Engineer: The target is subtilisin-chymotrypsin inhibitor-2A from Aegilops tauschii: MSTGKTSWPELVGTQTNPGLVIINHDRPDLQIVLLQVGTTVSPPGYHAERVAVFFDEQTGLIAAVPAVG

The starting nanobody, numbered sequentially, is: DVQLVESGGGLVQAGGSLRVSCAASGRTEYILTMGWFRQAPGKEREFVAAIDFLGGRTYYADSVKGRFTISRDSAKNTVYLQMNSLKPEDTAVYYCAASHVFSSKGRLREDEVDYWGQGTQVTVSS

Predicted complex (target, then binder):
């Protein structure tokens, strides 16, 4: 069904808000969850409709690879 | 870490208008969606309206479409719900909600809400 992008390794270390815009542009069908790095996404497990974005609130930068799941 | 404070509730006659507001403070940079839910006595809390912080898109429950308008003042971290053509069925406690979740295709679900306000009463007399 979807052949869209599922991972954004290029966004690690970039500014969070521009990164969210890129993810939404690439995959407007996905739910984006914005989380502080070091926390866990809920609900647990793989979710094909979700991309968790972990950022470091001290730097304002994306701190882990955003990926579908 | 995020506090939501509602204001603007009250008593209004059917057909009238009322505007409620919600001011967010604290760690607001995580918030991607804000909105409103309401709960009438003896009923489950239900979604009313939401606005996302990426595109500024608005979402409404069918029961309020065309009558209610949600808007945001991003400089003040404040969200407003303008309620027009009020009906007695709109009587409820209105809760401000904020979420770390964004979806361009969906309403805000209650299980996605990370922060709730204390609620403001809206009463519509017939």
């Amino acid at each position: 069904m979807s052949t869209g992008k599922t991972s954004w390794p290029e966004l690690v270390g970039t500014q969070t808000n521009p990164g969210l815009v890129i993810i939404n542009h690439d995959r407007p069908d996905l739910q984006i969850v914005l989380l502080q790095v070091g926390t866990t996404v809920s609900p647990p497990g793989y979710h094909a409709e979700r991309v968790a974005v972990f950022f470091d609130e001290q730097t304002g930068l994306i701190a882990a690879v955003p990926a579908v799941g | 870490d995020v506090q939501l404070v509602e204001s603007g509730g009250g008593l209004v006659q059917a057909g009238g208008s009322l505007r409620v507001s919600c001011a967010a403070s604290g760690r607001t940079e995580y918030i991607l969606t804000m909105g409103w839910f309401r709960q009438a006595p003896g009923k489950e809390r239900e979604f009313v309206a939401a606005i996302d912080f990426l595109g500024g898109r608005t979402y409404y429950a069918d029961s309020v479409k065309g009558r209610f308008t949600i808007s945001r003042d991003s400089a003040k971290n404040t969200v407003y719900l303008q309620m027009n053509s009020l009906k007695p069925e709109d009587t409820a406690v209105y809760y401000c909600a904020a979420s770390h979740v964004f979806s361009s295709k969906g309403r805000l679900r209650e299980d996605e809400v990370d922060y709730w306000g204390q609620g403001t009463q809206v009463t519509v007399s017939s």

Analyst: All structures and binding outcomes here come from computational prediction, and none from laboratory measurement.

Engineer: What happens with phenylalanine in place of Leu32, in the binder's CDR1?

Analyst: Predicted binding is weaker. Leucine rests against the target's Leu20 and Leu34, whereas the mutant cannot be placed on the target with confidence. A rigid ring may be too bulky for this hydrophobic spot, though that is only an inference.

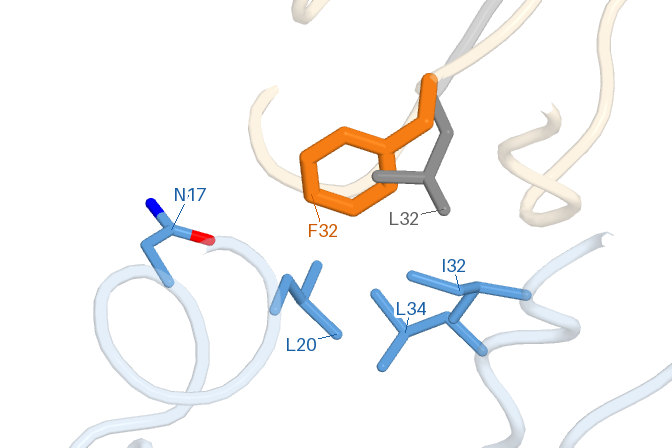
Phenylalanine in place of Leu32 near target Leu20 and Leu34, with the old side chain gray, the new one orange and target residues blue. The close-ups each come from a single predicted structure, whose polar contacts are dashed; the text follows the consensus of the predictions, so the two can differ.

Engineer: And aspartate in place of Tyr30, also in CDR1?

Analyst: Predicted binding is essentially unchanged. Tyrosine hydrogen-bonds to the target's Gln36 and Glu57 and leans on Gln36 and Phe55. Aspartate gives up those bonds but lies against Leu34 and Phe55, so the bonds seem dispensable here. Tyrosine stays.

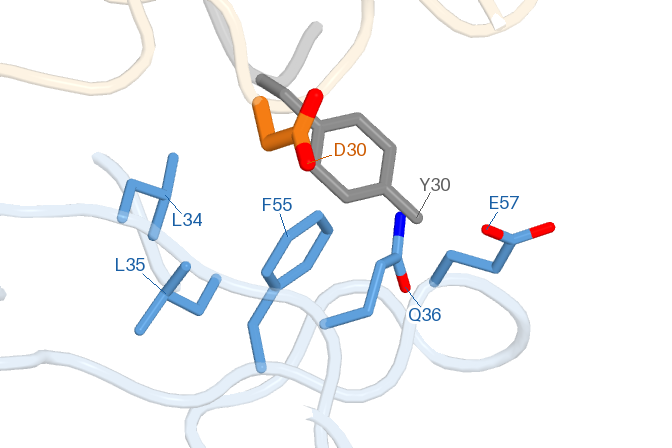
Aspartate in place of Tyr30, with target Leu34, Gln36, Phe55 and Glu57.

Engineer: In CDR3, how does tyrosine in place of Phe102 fare?

Analyst: It is predicted to bind about as well. Either ring contacts the target's Asn24 and Ile32 and keeps a backbone hydrogen bond with Ile32. The binder's Leu54 gains contact with Asn24, but the added hydroxyl finds no partner on the target. Phenylalanine remains.

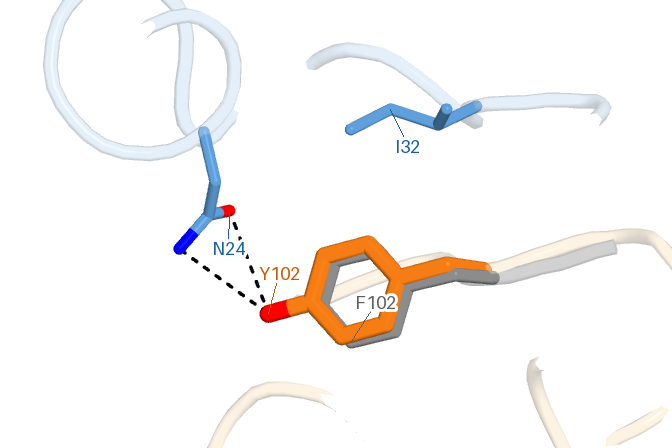
Tyrosine in place of Phe102, with target Asn24 and Ile32.

Engineer: What about tyrosine in place of the binder's Leu32?

Analyst: That change is expected to hurt. Leucine's fit against target Leu20 and Leu34 gives way to an uncertain binding arrangement, as with phenylalanine. Both results suggest there is little room for an aromatic ring.

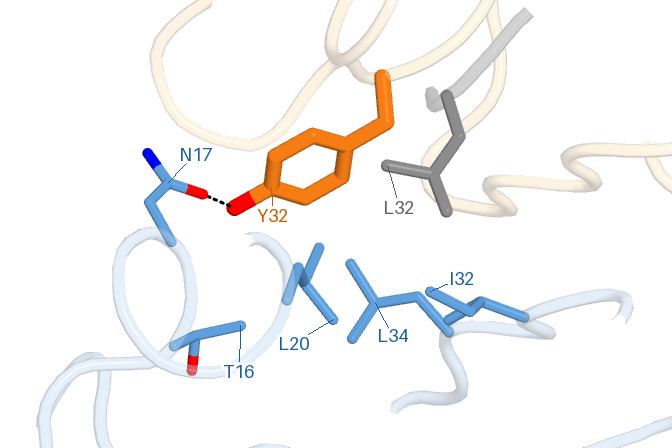
Tyrosine in place of Leu32, with target Asn17, Leu20, Ile32 and Leu34.

Engineer: Suppose the binder has asparagine in place of Phe102.

Analyst: Predicted binding hardly moves. Asparagine loses the target's Asn24, but retains the contact and backbone pairing with Ile32 and adds a hydrogen bond to that backbone. Elsewhere, binder Leu54 reaches Asn24, and Tyr30 loses its bond to target Gln36. Binder Glu29 leaves both target Phe55 and the like-charged Glu57. Gains and losses may cancel, and the starting design remains the running best.

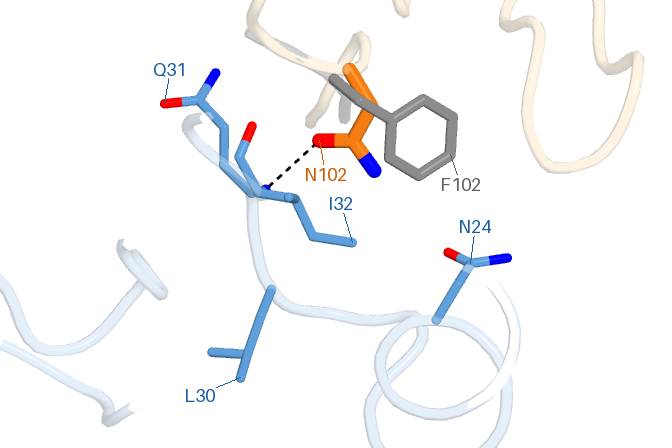
Asparagine in place of Phe102, with target Asn24, Gln31 and Ile32.

Engineer: Over in CDR2, what does histidine in place of Arg57 do?

Analyst: It leaves predicted binding much as it was. Arginine only grazes the target's Asn24, and histidine makes no lasting contact, so this position appears peripheral. The change is not kept.

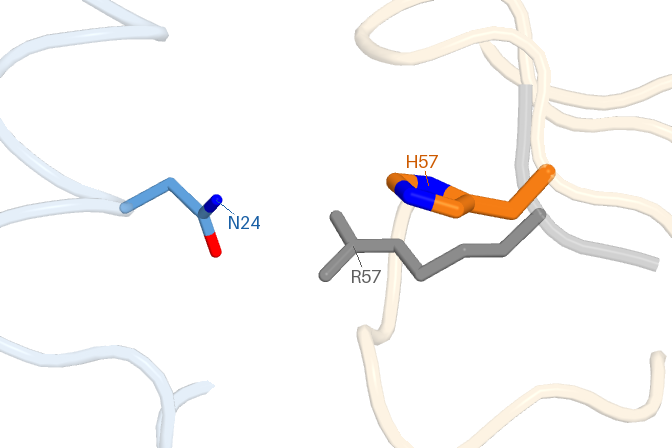
Histidine in place of Arg57, with target Asn24.

Engineer: And leucine in place of Arg109, in CDR3?

Analyst: Predicted binding is about the same. Arginine just brushes the target's Gln31, while leucine has no consistent partner. The positive charge seems to contribute little, and arginine stays.

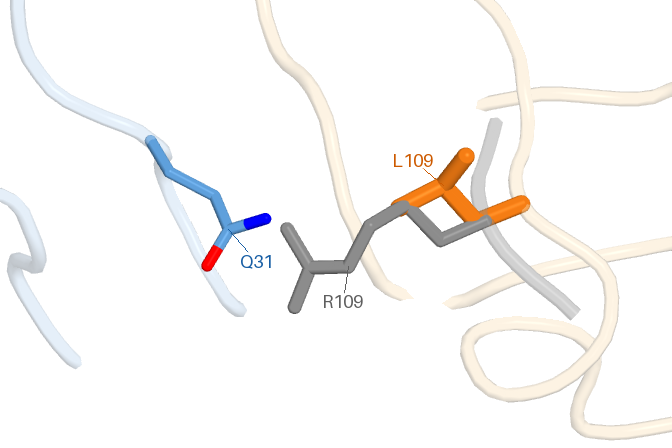
Leucine in place of Arg109, with target Gln31.

Engineer: What comes of proline in place of Ser104, in the same loop?

Analyst: Predicted binding is much stronger, and this mutant becomes the running best. Serine hydrogen-bonds to the backbone of the target's Pro28. Proline instead nestles along Pro28, Asp29, Leu30 and Gln31, where a target loop runs into a strand, and binder Leu54 gains contact with Asn24. The compact ring probably matches this surface, and it may also stiffen CDR3 in a suitable shape.

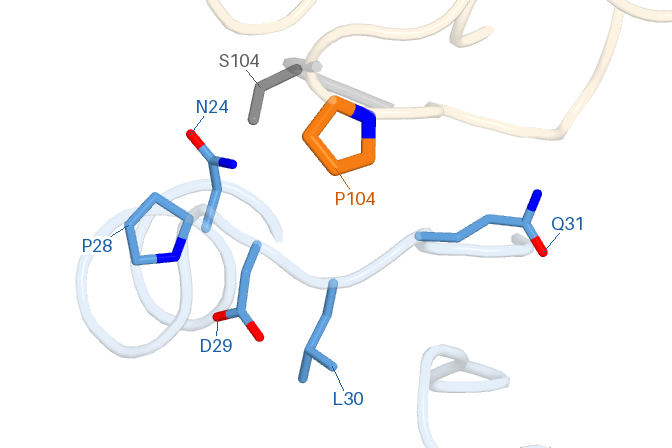
Proline in place of Ser104, with target Pro28, Asp29, Leu30 and Gln31.

Engineer: With Pro104 carried forward, how does leucine in place of Phe102 do?

Analyst: The mutant is predicted to bind worse. The backbone bond with target Ile32 survives, but the side-chain contacts with Asn24 and Ile32 go, as does binder Leu54's contact with Asn24. Tyrosine and asparagine, tolerated before Pro104 came in, both kept side-chain contact with Ile32. That contact may matter more than hydrophobicity alone.

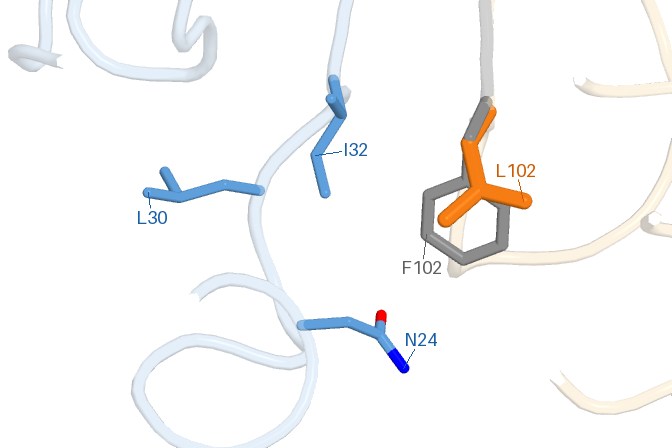
Leucine in place of Phe102, with target Asn24, Leu30 and Ile32.

Engineer: What about tyrosine in place of His100, also in CDR3?

Analyst: Predicted binding is improved, so Tyr100 joins Pro104 in the running best. Histidine pairs with the target's Leu34 through the backbone alone. Tyrosine keeps that bond and lays its ring against Leu34, plausibly a better cover for a hydrophobic residue.

Other contacts shift too. Binder Glu29 gains a backbone hydrogen bond to target Asn17, which Tyr30 now also touches. Binder Leu32 loses Leu34, and Leu54 loses Leu20. The benefit may come partly from this rearrangement.

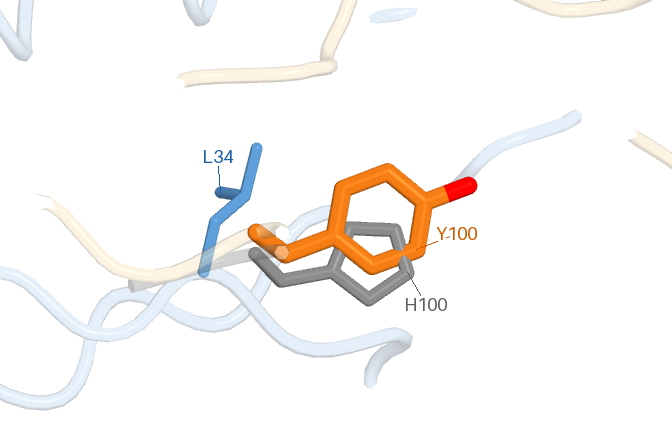
Tyrosine in place of His100, with target Leu34.

Engineer: On that design, what does arginine in place of the binder's Leu32 give?

Analyst: Predicted binding is sharply reduced. Leucine still touches Leu20 in the target's helix, but with arginine the complex has no reliable predicted arrangement. A long, charged side chain probably suits this nonpolar spot poorly. Like the aromatic replacements, it is also larger than leucine.

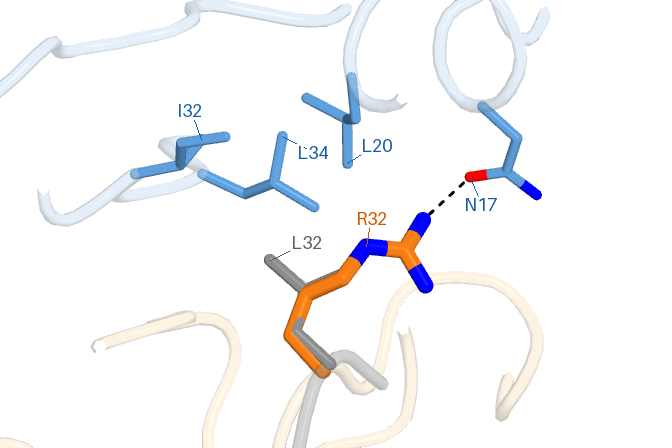
Arginine in place of Leu32, with target Asn17, Leu20, Ile32 and Leu34.

Engineer: How about tryptophan in place of the binder's Tyr30?

Analyst: It is computed to be unfavorable. Tyrosine now spans the target's Thr16 and Asn17 in the helix and Leu34 and Phe55 in the strands. Tryptophan touches all of these and reaches Gly60 as well, so the contacts do not explain the decline.

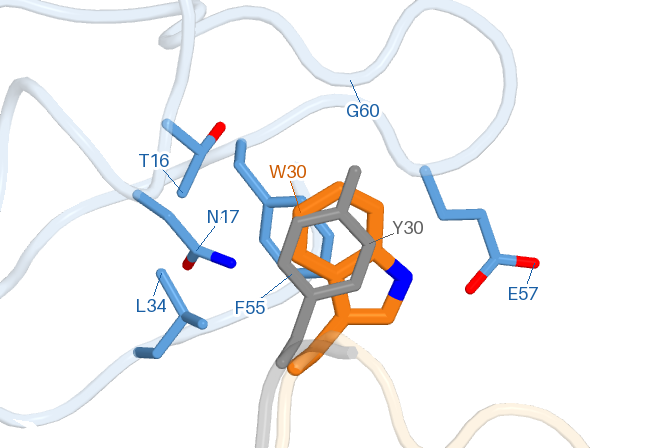
Tryptophan in place of Tyr30, with target Thr16, Asn17, Leu34, Phe55 and Gly60.

Engineer: And methionine in place of the binder's Pro104?

Analyst: That mutant is predicted to bind far worse. Proline sits against target Asp29, Leu30 and Gln31 in the running best, whereas methionine merely skims Pro28. Neighboring binder Ser103 still touches Gln31 but loses its hydrogen bond there. Together with the serine result, this suggests that proline's shape and rigidity are what count.

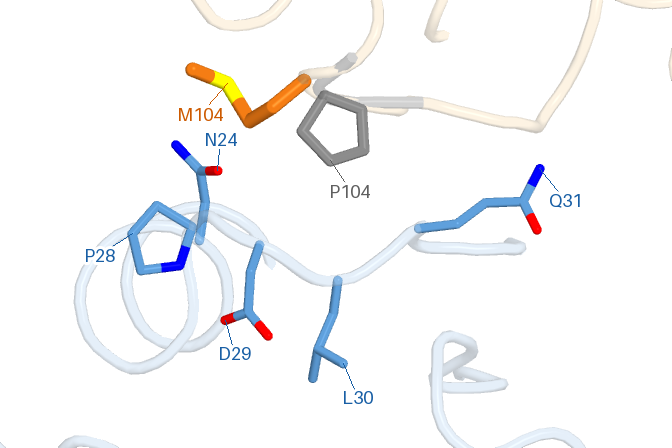
Methionine in place of Pro104, with target Pro28, Asp29, Leu30 and Gln31.

Engineer: What does asparagine in place of the binder's Tyr30 do?

Analyst: Predicted binding is much weaker. Asparagine holds on to target Leu34 and Phe55 but loses Thr16 and Asn17. The similarly sized aspartate was tolerated in the starting design, where tyrosine did not yet touch that helix. The ring may have become more important once it bridged helix and strands.

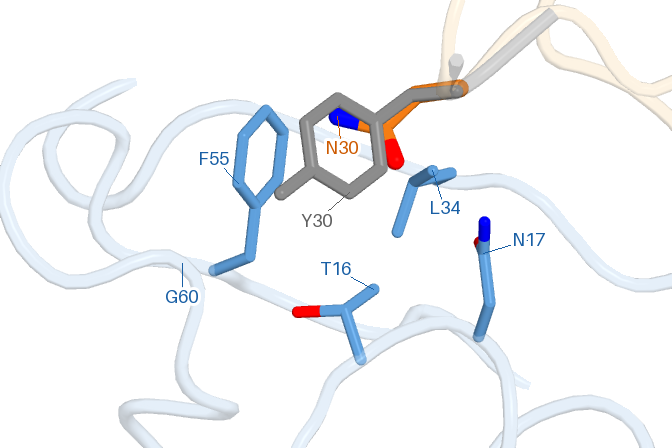
Asparagine in place of Tyr30, with target Thr16, Asn17, Leu34 and Phe55.

Engineer: In CDR3, what follows from threonine in place of Val101?

Analyst: The change is expected to hurt. Valine contacts Gln31 and Val33 along the target's strand, and threonine retains only Gln31. The two are nearly the same shape, so trading a methyl for a hydroxyl likely costs a hydrophobic contact.

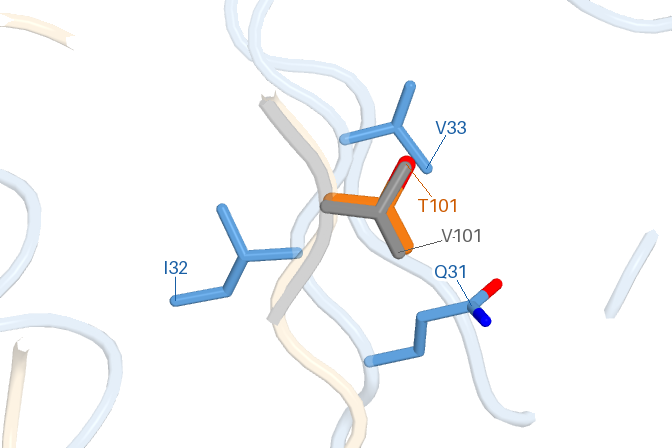
Threonine in place of Val101, with target Gln31 and Val33.

Engineer: And tryptophan in place of the binder's Tyr100?

Analyst: Predicted binding is reduced. Tryptophan preserves the backbone bond and side-chain contact with target Leu34 and extends to Phe55. No lost contact accounts for the result, though the larger ring might fit less comfortably.

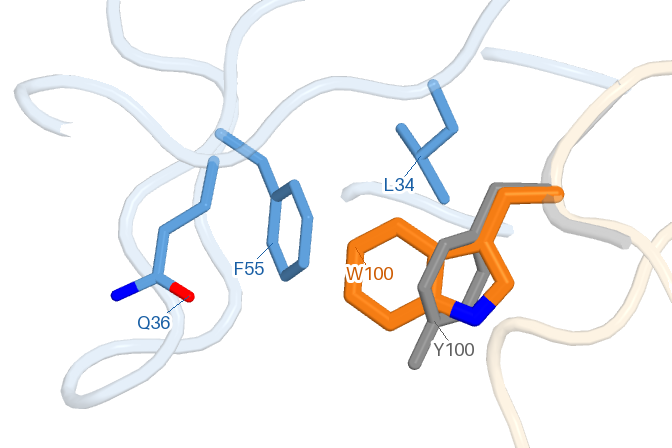
Tryptophan in place of Tyr100, with target Leu34, Gln36 and Phe55.

Engineer: Which design comes out best overall?

Analyst: The one with proline in place of Ser104 and tyrosine in place of His100. It is predicted to bind far better than the start, with a confidently modelled interface.

Its sequence is: DVQLVESGGGLVQAGGSLRVSCAASGRTEYILTMGWFRQAPGKEREFVAAIDFLGGRTYYADSVKGRFTISRDSAKNTVYLQMNSLKPEDTAVYYCAASYVFSPKGRLREDEVDYWGQGTQVTVSS

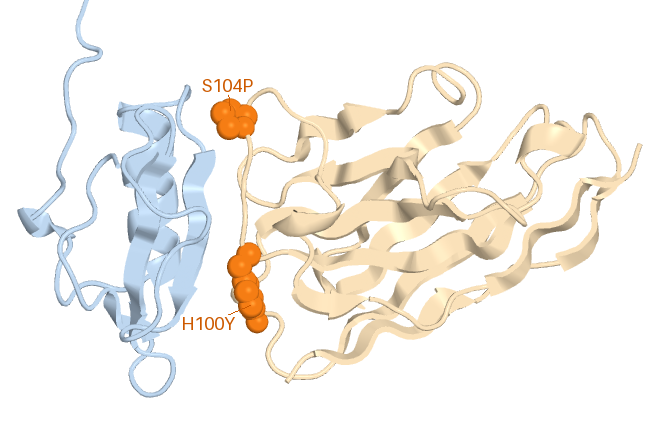
The whole final complex, with the target pale blue, the binder pale orange and the changed side chains as orange spheres.

Engineer: So what does this target want from a binder?

Analyst: The predictions favor a CDR3 lying along the target strand from Gln31 to Leu34, with binder positions 100 and 102 forming backbone hydrogen bonds to Leu34 and Ile32. They favor tyrosine at 100 to cover Leu34, nonpolar valine at 101 against Val33, and a side chain at 102 that touches Ile32, such as phenylalanine. The largest predicted gain comes from proline at 104, against target Asp29, Leu30 and Gln31.

In CDR1, they favor tyrosine at 30, bridging the target's helix and strands, and leucine at 32 against Leu20. Binder Arg27 forms a salt bridge with target Glu57, and Ser103 and Glu112 hydrogen-bond to Gln31, though no mutant tests their worth. Binder positions 57 and 109 seem to matter little.

The changes to avoid, by these predictions, are aromatics or arginine at 32, tryptophan at 30 or 100, asparagine at 30, threonine at 101, leucine at 102 and methionine at 104. Touching more of this target does not by itself improve predicted binding.